# Nanobody design against a DUF4440 protein

A strand tryptophan, accompanied by tyrosines and acidic residues, marks the binding site on this DUF4440 domain-containing protein from Bacillaceae.

Target sequence: MRLIEEILKEYYQSWNDGFKTKDDSKIRSFMSSSFTGYWAFSDIEKPEVYDYHYDIINVLNQYDGNTIKEFNVISKIERKEGKNFLIIGTETSKITGAIHSAKCMYVWRLENDKWKLVREYIEMEN

Starting nanobody: EVQLVESGGGLVKPGGSLRLSCAASGFTFSSFFLAWFRQAPGKEREFVSAIAPTGRPYYADSVKGRFTISRDNAKNSLYLQMNSLRAEDTAVYYCAASFGLFGLRISESLVRYWGQGTLVTVSS

Predicted starting complex, target first:
């Protein structure tokens, strides 16, 4: 069984590779078929909601290949005897020379011996 | 202070052209998605066009082939070239900035900063 920290690192590498290749297949390999995502900023009243079928290739095409995302864990809560993690952290993104940050909450769970991202909440800070 | 200031609106006859400009300040323009929305009298504000940080454009079906969005990151400016104008293009046009888009358009819920608007009237 692989450590969740290793999975998080590979997940972020899959996004960083995707910004260069414009291929979403590795990113999707981490996602549960039950995935639900939320995207917001701090003073929004209603976050944008999306599911497993959202157009990741379109997202990748919006940014150039020098785009880099990094994630720093703030809190990691183990649940279901190590088969589920609730993770809170800060994502930093370098986009065309500017740095943006977001607070993120992730739910990862073990599905058929593979770690899958089930839920994300991403709130842009600026 | 963040500002988006539209200009270039006015009165034009059907079939005519206008070029809208939006001058931006107070944020890192080059890293944002920029967009134009419009609101006709008595109607909800609707998406017109967006442009990604990469320069990739997106258009509402009603304006494809007639409108061209562009950005100049060196001048912190967004533009909308509107050709073959029709009476139904009459609206207040708003400049907008967003952290991203989902699908082929920007939802208003994703807009971080709004301009005050510029009026375009297409009338005989």

All structures and rankings here come from computation, not measurement. Numbering runs sequentially along each chain rather than following an antibody scheme.

The tryptophan, target W39, meets the nanobody's CDR3 loop. CDR2 lies against target N58 and N61 through D64, while CDR1 reaches target I95, T96, A98 and H100. Each mutant is made from and compared with the reference, the best design so far.

## CDR3 and the strands

The mutant with S109->T and V111->F ranks better than the start. T109 keeps serine's hydrogen bond to target E48, and F111 only grazes target F41, as valine does. Elsewhere, binder L101 shifts from target Q62 to V59 and Y63. The substituted residues' own contacts do not explain the gain. Both changes carry forward.

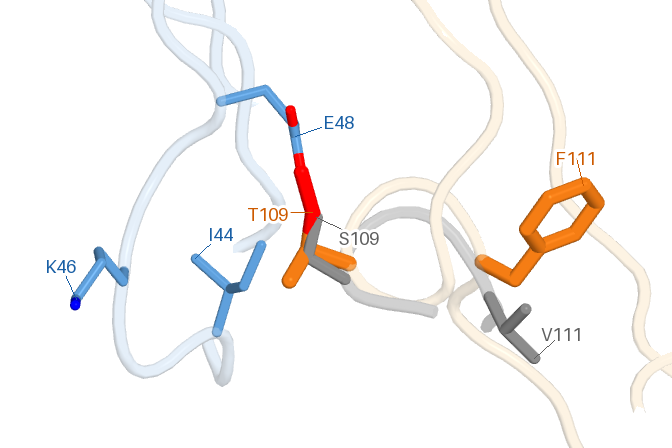
S109->T and V111->F near target I44, K46 and E48, with old side chains gray, new ones orange and target residues blue. In every panel, a dashed line is a polar contact in that particular model; a bond that most other predictions lack is treated as absent in the text.

With F99->L, G103->R and L104->Q, the modelled interaction gets far stronger. Where glycine makes little contact, R103 forms a salt bridge and a backbone hydrogen bond to target E48 and lies against Y50, Y54 and V59. Arginine plausibly suits this patch because its long side chain can cover aromatic rings while reaching a carboxylate. Q104 adds hydrogen bonds to target E48 and V49, and L99 retains contact with target H100 and M124. No substitution is isolated, and all three enter the reference.

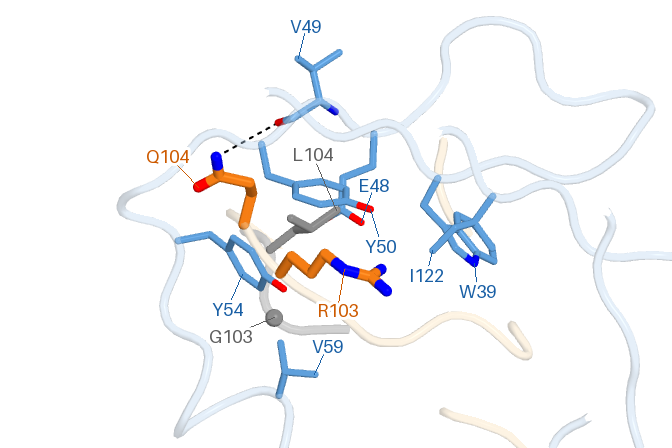
G103->R and L104->Q among target E48, V49, Y50 and Y54.

## CDR1 and the neighbouring loops

F32->Y with L34->M leaves the ranking about level. Binder position 32 trades a faint contact with target H100 for one with N126, and position 34 has no lasting target contact either way. New hydrogen bonds from binder S31 bring no evident benefit, and the reference stays.

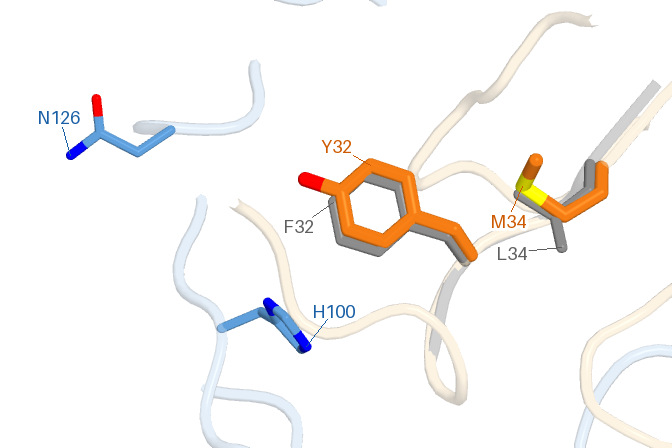
F32->Y and L34->M with target H100 and N126.

Combining S31->D, L99->F and T109->S ranks worse. D31 adds a hydrogen bond to target T96, and S109 gains one to the backbone of target K46. F99 touches more of the target than leucine but loses its backbone hydrogen bond to target Y63, which binder G100 takes up. These contacts offer no clear reason for the decline.

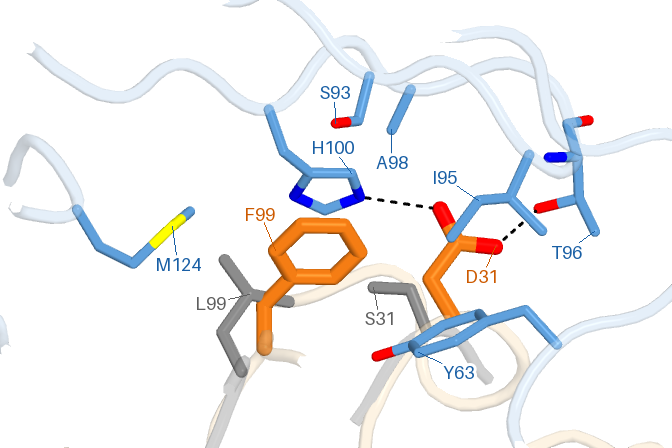
L99->F and S31->D near target Y63, I95, T96 and H100.

A mutant carrying R56->T, L99->F and R103->G is expected to be a far weaker binder. G103 gives up the salt bridge to target E48 and most contact with the tyrosines, while the shorter T56 scarcely reaches target N61. Vacating the aromatic patch is a likely cost, though the other substitutions may contribute.

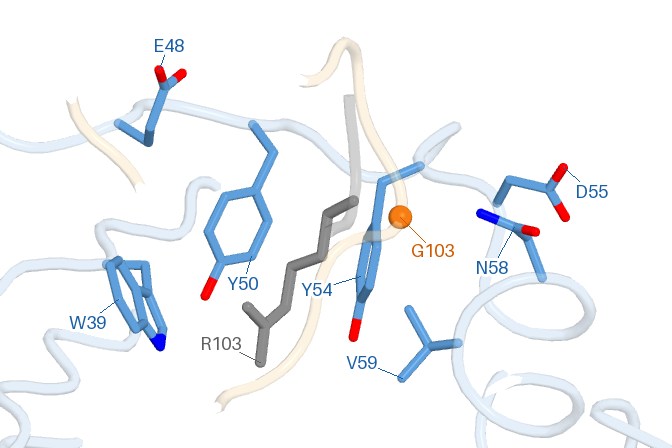
R103->G beside target E48, Y50, Y54 and V59.

S30->Y, S31->Y and R112->Q together rank far worse. The serines' hydrogen bonds to target T96 and H100 disappear, suggesting that bulky rings fit poorly where small hydroxyl groups approach closely. Q112 still rests on target F41 but lacks the charge for arginine's salt bridge to D43.

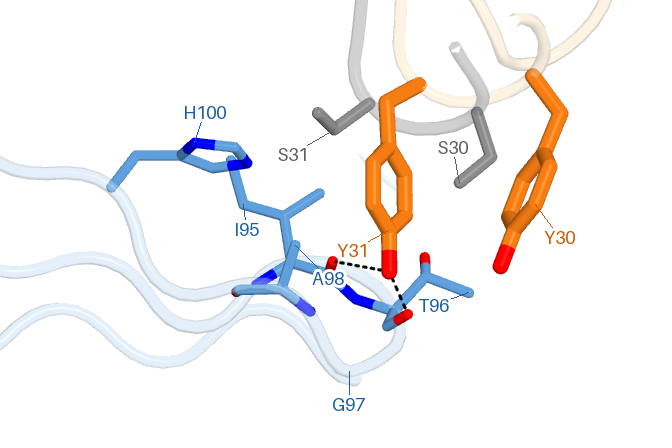
S30->Y and S31->Y along target I95, T96, A98 and H100.

The combination of T28->P, F33->P and L34->M ranks better. P28 sits against target A98 as threonine does, P33 gives up contact with target Q62, and M34 has no persistent partner. Elsewhere, binder F32 settles against target H100 and binder Y58 gains a hydrogen bond to target Q62, although CDR3 loses some backbone hydrogen bonds. Proline restricts the backbone, so a more favorable CDR1 shape is a possible explanation. This mutant becomes the reference.

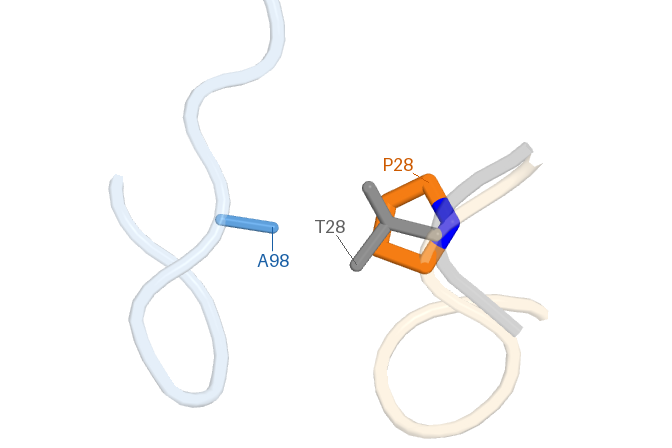
T28->P next to target A98.

After S30->G and G100->Y, the modelled interaction is far weaker. G30 loses the hydrogen bond to target T96. Binder Y100 gains packing against target W39, but binder L99 loses its contact with that ring, and binder R103 loses its salt bridge to target E48. The added ring may crowd its CDR3 neighbours.

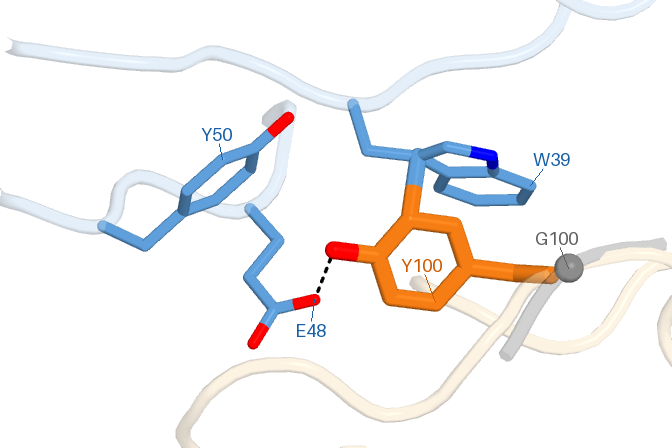
G100->Y with target W39, E48 and Y50.

S31->D, F111->L and R112->Q yield a mutant that ranks worse. D31 adds hydrogen bonding to target T96, and position 111 stays marginal at target F41. Q112 loses both packing and the salt bridge with target D43, which may outweigh the gain in CDR1. Aspartate itself could also be costly, since neither mutant containing D31 holds its rank.

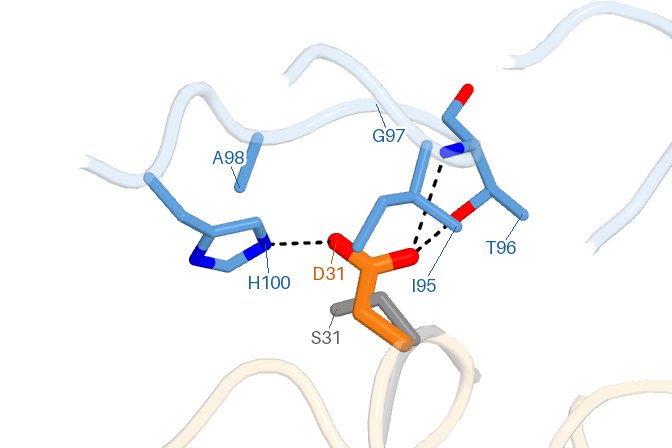
S31->D beside target I95, T96 and H100.

## CDR2, the helix and the acidic contacts

The mutant with F32->Y, R56->T and R103->G ranks far worse. Y32 preserves packing against target H100, but T56 loses the hydrogen bond to target N58 and most contact with N61. G103 offers only a backbone hydrogen bond to target N58 in place of arginine's salt bridge and aromatic contacts. The lost arginines are the likelier causes.

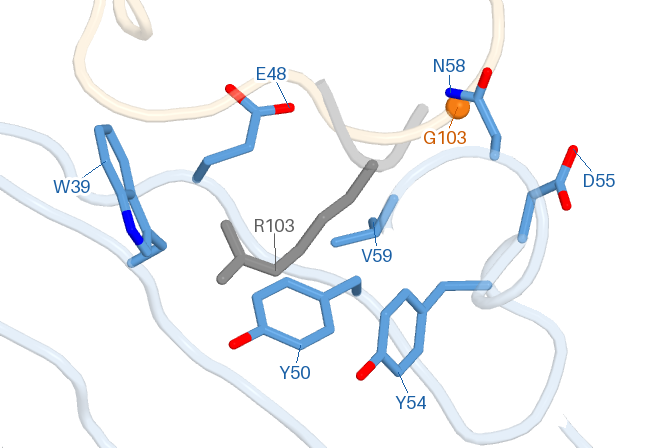
R103->G among target W39, E48, Y50, Y54 and N58.

Pairing Y58->Q with R103->Q makes the modelled interaction far weaker. Binder Q58 loses tyrosine's hydrogen bonds to N58 and Q62 on the target helix. Q103, shorter than arginine and neutral, merely brushes target Y50, Y54 and V59 and forms no salt bridge. Polarity alone appears insufficient, though the two effects cannot be separated.

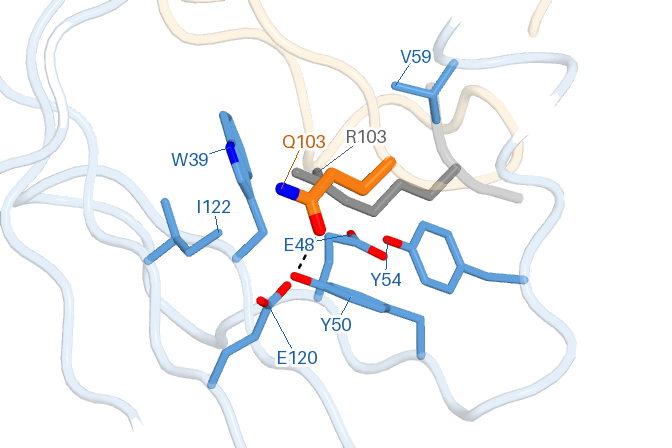
R103->Q near target E48, Y50, Y54 and V59.

P53->L, R56->H and R112->V are expected to give a far weaker binder. L53 exchanges packing against target Y63 for a backbone hydrogen bond with Q62, and H56 loses the hydrogen bond to target N58. V112 keeps contact with target F41 but drops the D43 salt bridge. CDR1 also loses hydrogen bonds, suggesting a disturbance beyond the substituted positions.

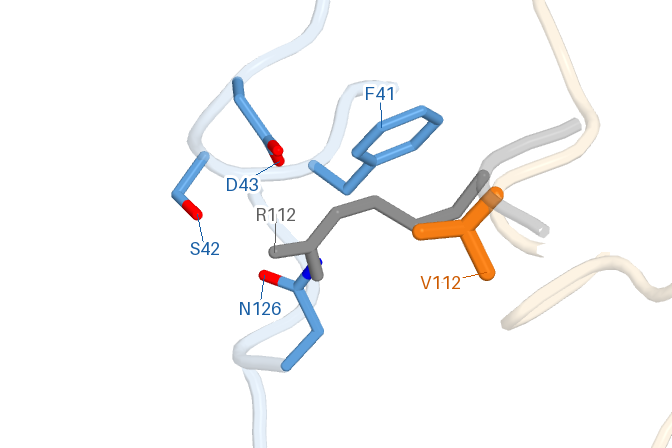
R112->V with target F41, S42, D43 and N126.

With F32->Y, R103->K and R112->F, the design ranks far worse. Y32 still meets target H100. K103 keeps a positive charge and touches target Y50 and Y54, yet loses W39, V59 and the E48 salt bridge. F112 lies against target F41, D43 and N126 without pairing charges. Lysine may be a poor stand-in for arginine's flat guanidinium group, but the loss at binder position 112 clouds that reading.

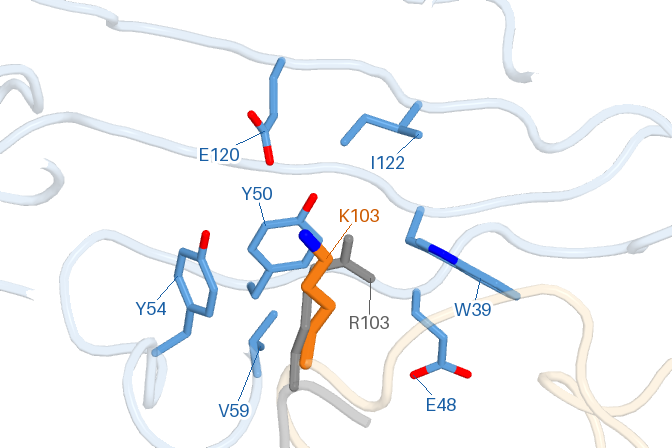
R103->K among target W39, E48, Y50 and Y54.

The modelled interaction weakens with L101->F, R103->G and L110->M. F101 replaces leucine's packing against target V59, Q62 and Y63 with a backbone hydrogen bond to Y63. M110 loses target W39, and G103 again gives up the aromatic patch and salt bridge. Each sheds nonpolar contact, so any could contribute.

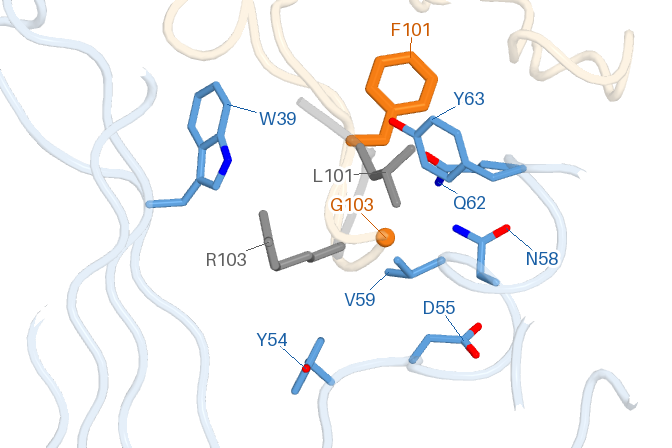
R103->G and L101->F near target W39, V59, Q62 and Y63.

R56->I with R103->G ranks worse. I56 loses the hydrogen bond to target N58 but stays against N61. G103 loses the salt bridge to target E48, and new hydrogen bonds to that glutamate from binder S107 and T109 apparently fail to compensate. Retained N61 packing might explain why the drop is smaller than in the threonine 56 mutants, although those differ elsewhere too.

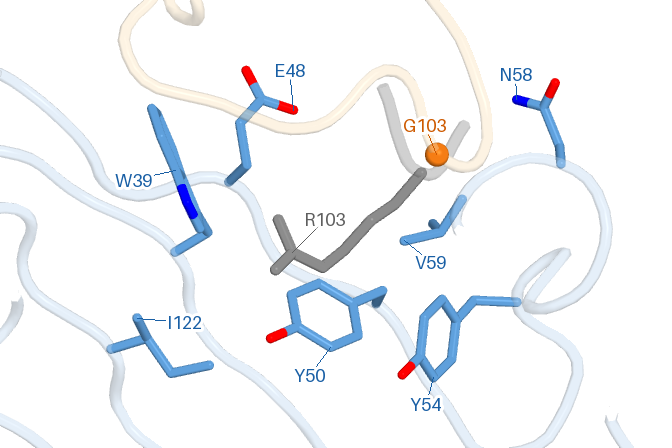
R103->G beside target W39, E48, Y54 and N58.

## The whole interface

The best design carries T28->P, F33->P, L34->M, F99->L, G103->R, L104->Q, S109->T and V111->F. It ranks far better than the start, and its interface is predicted with confidence.

Final sequence: EVQLVESGGGLVKPGGSLRLSCAASGFPFSSFPMAWFRQAPGKEREFVSAIAPTGRPYYADSVKGRFTISRDNAKNSLYLQMNSLRAEDTAVYYCAASLGLFRQRISETLFRYWGQGTLVTVSS

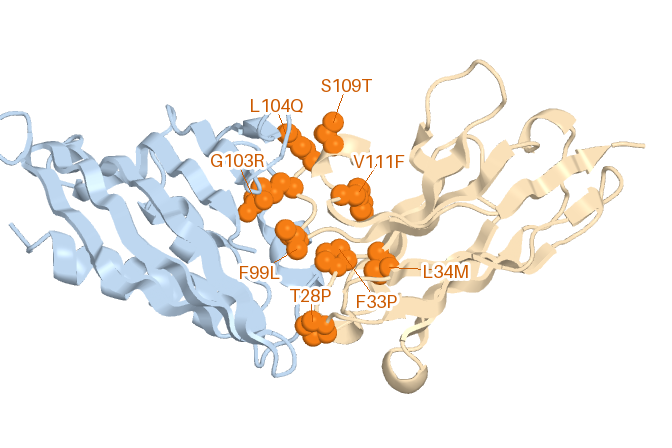
The final complex, with the target pale blue, the binder pale orange and side chains that differ from the start as orange spheres.

The predictions favor arginine at binder position 103, pairing with target E48 while covering W39, Y50, Y54 and V59. Every mutant replacing it ranks lower, though always alongside other substitutions. The same holds for binder R112, which pairs with target D43, and for binder R56 and Y58, which hydrogen-bond to the helix. Binder leucines 99, 101 and 110 supply nonpolar packing, and Q104 reaches the backbone of target V49. In CDR1, the favored combination has prolines at 28 and 33, with small serines at 30 and 31 facing target T96 and H100.

The predictions argue against bulky rings at binder positions 30, 31 and 100, and against trading either salt bridge for extra packing or neutral hydrogen bonds.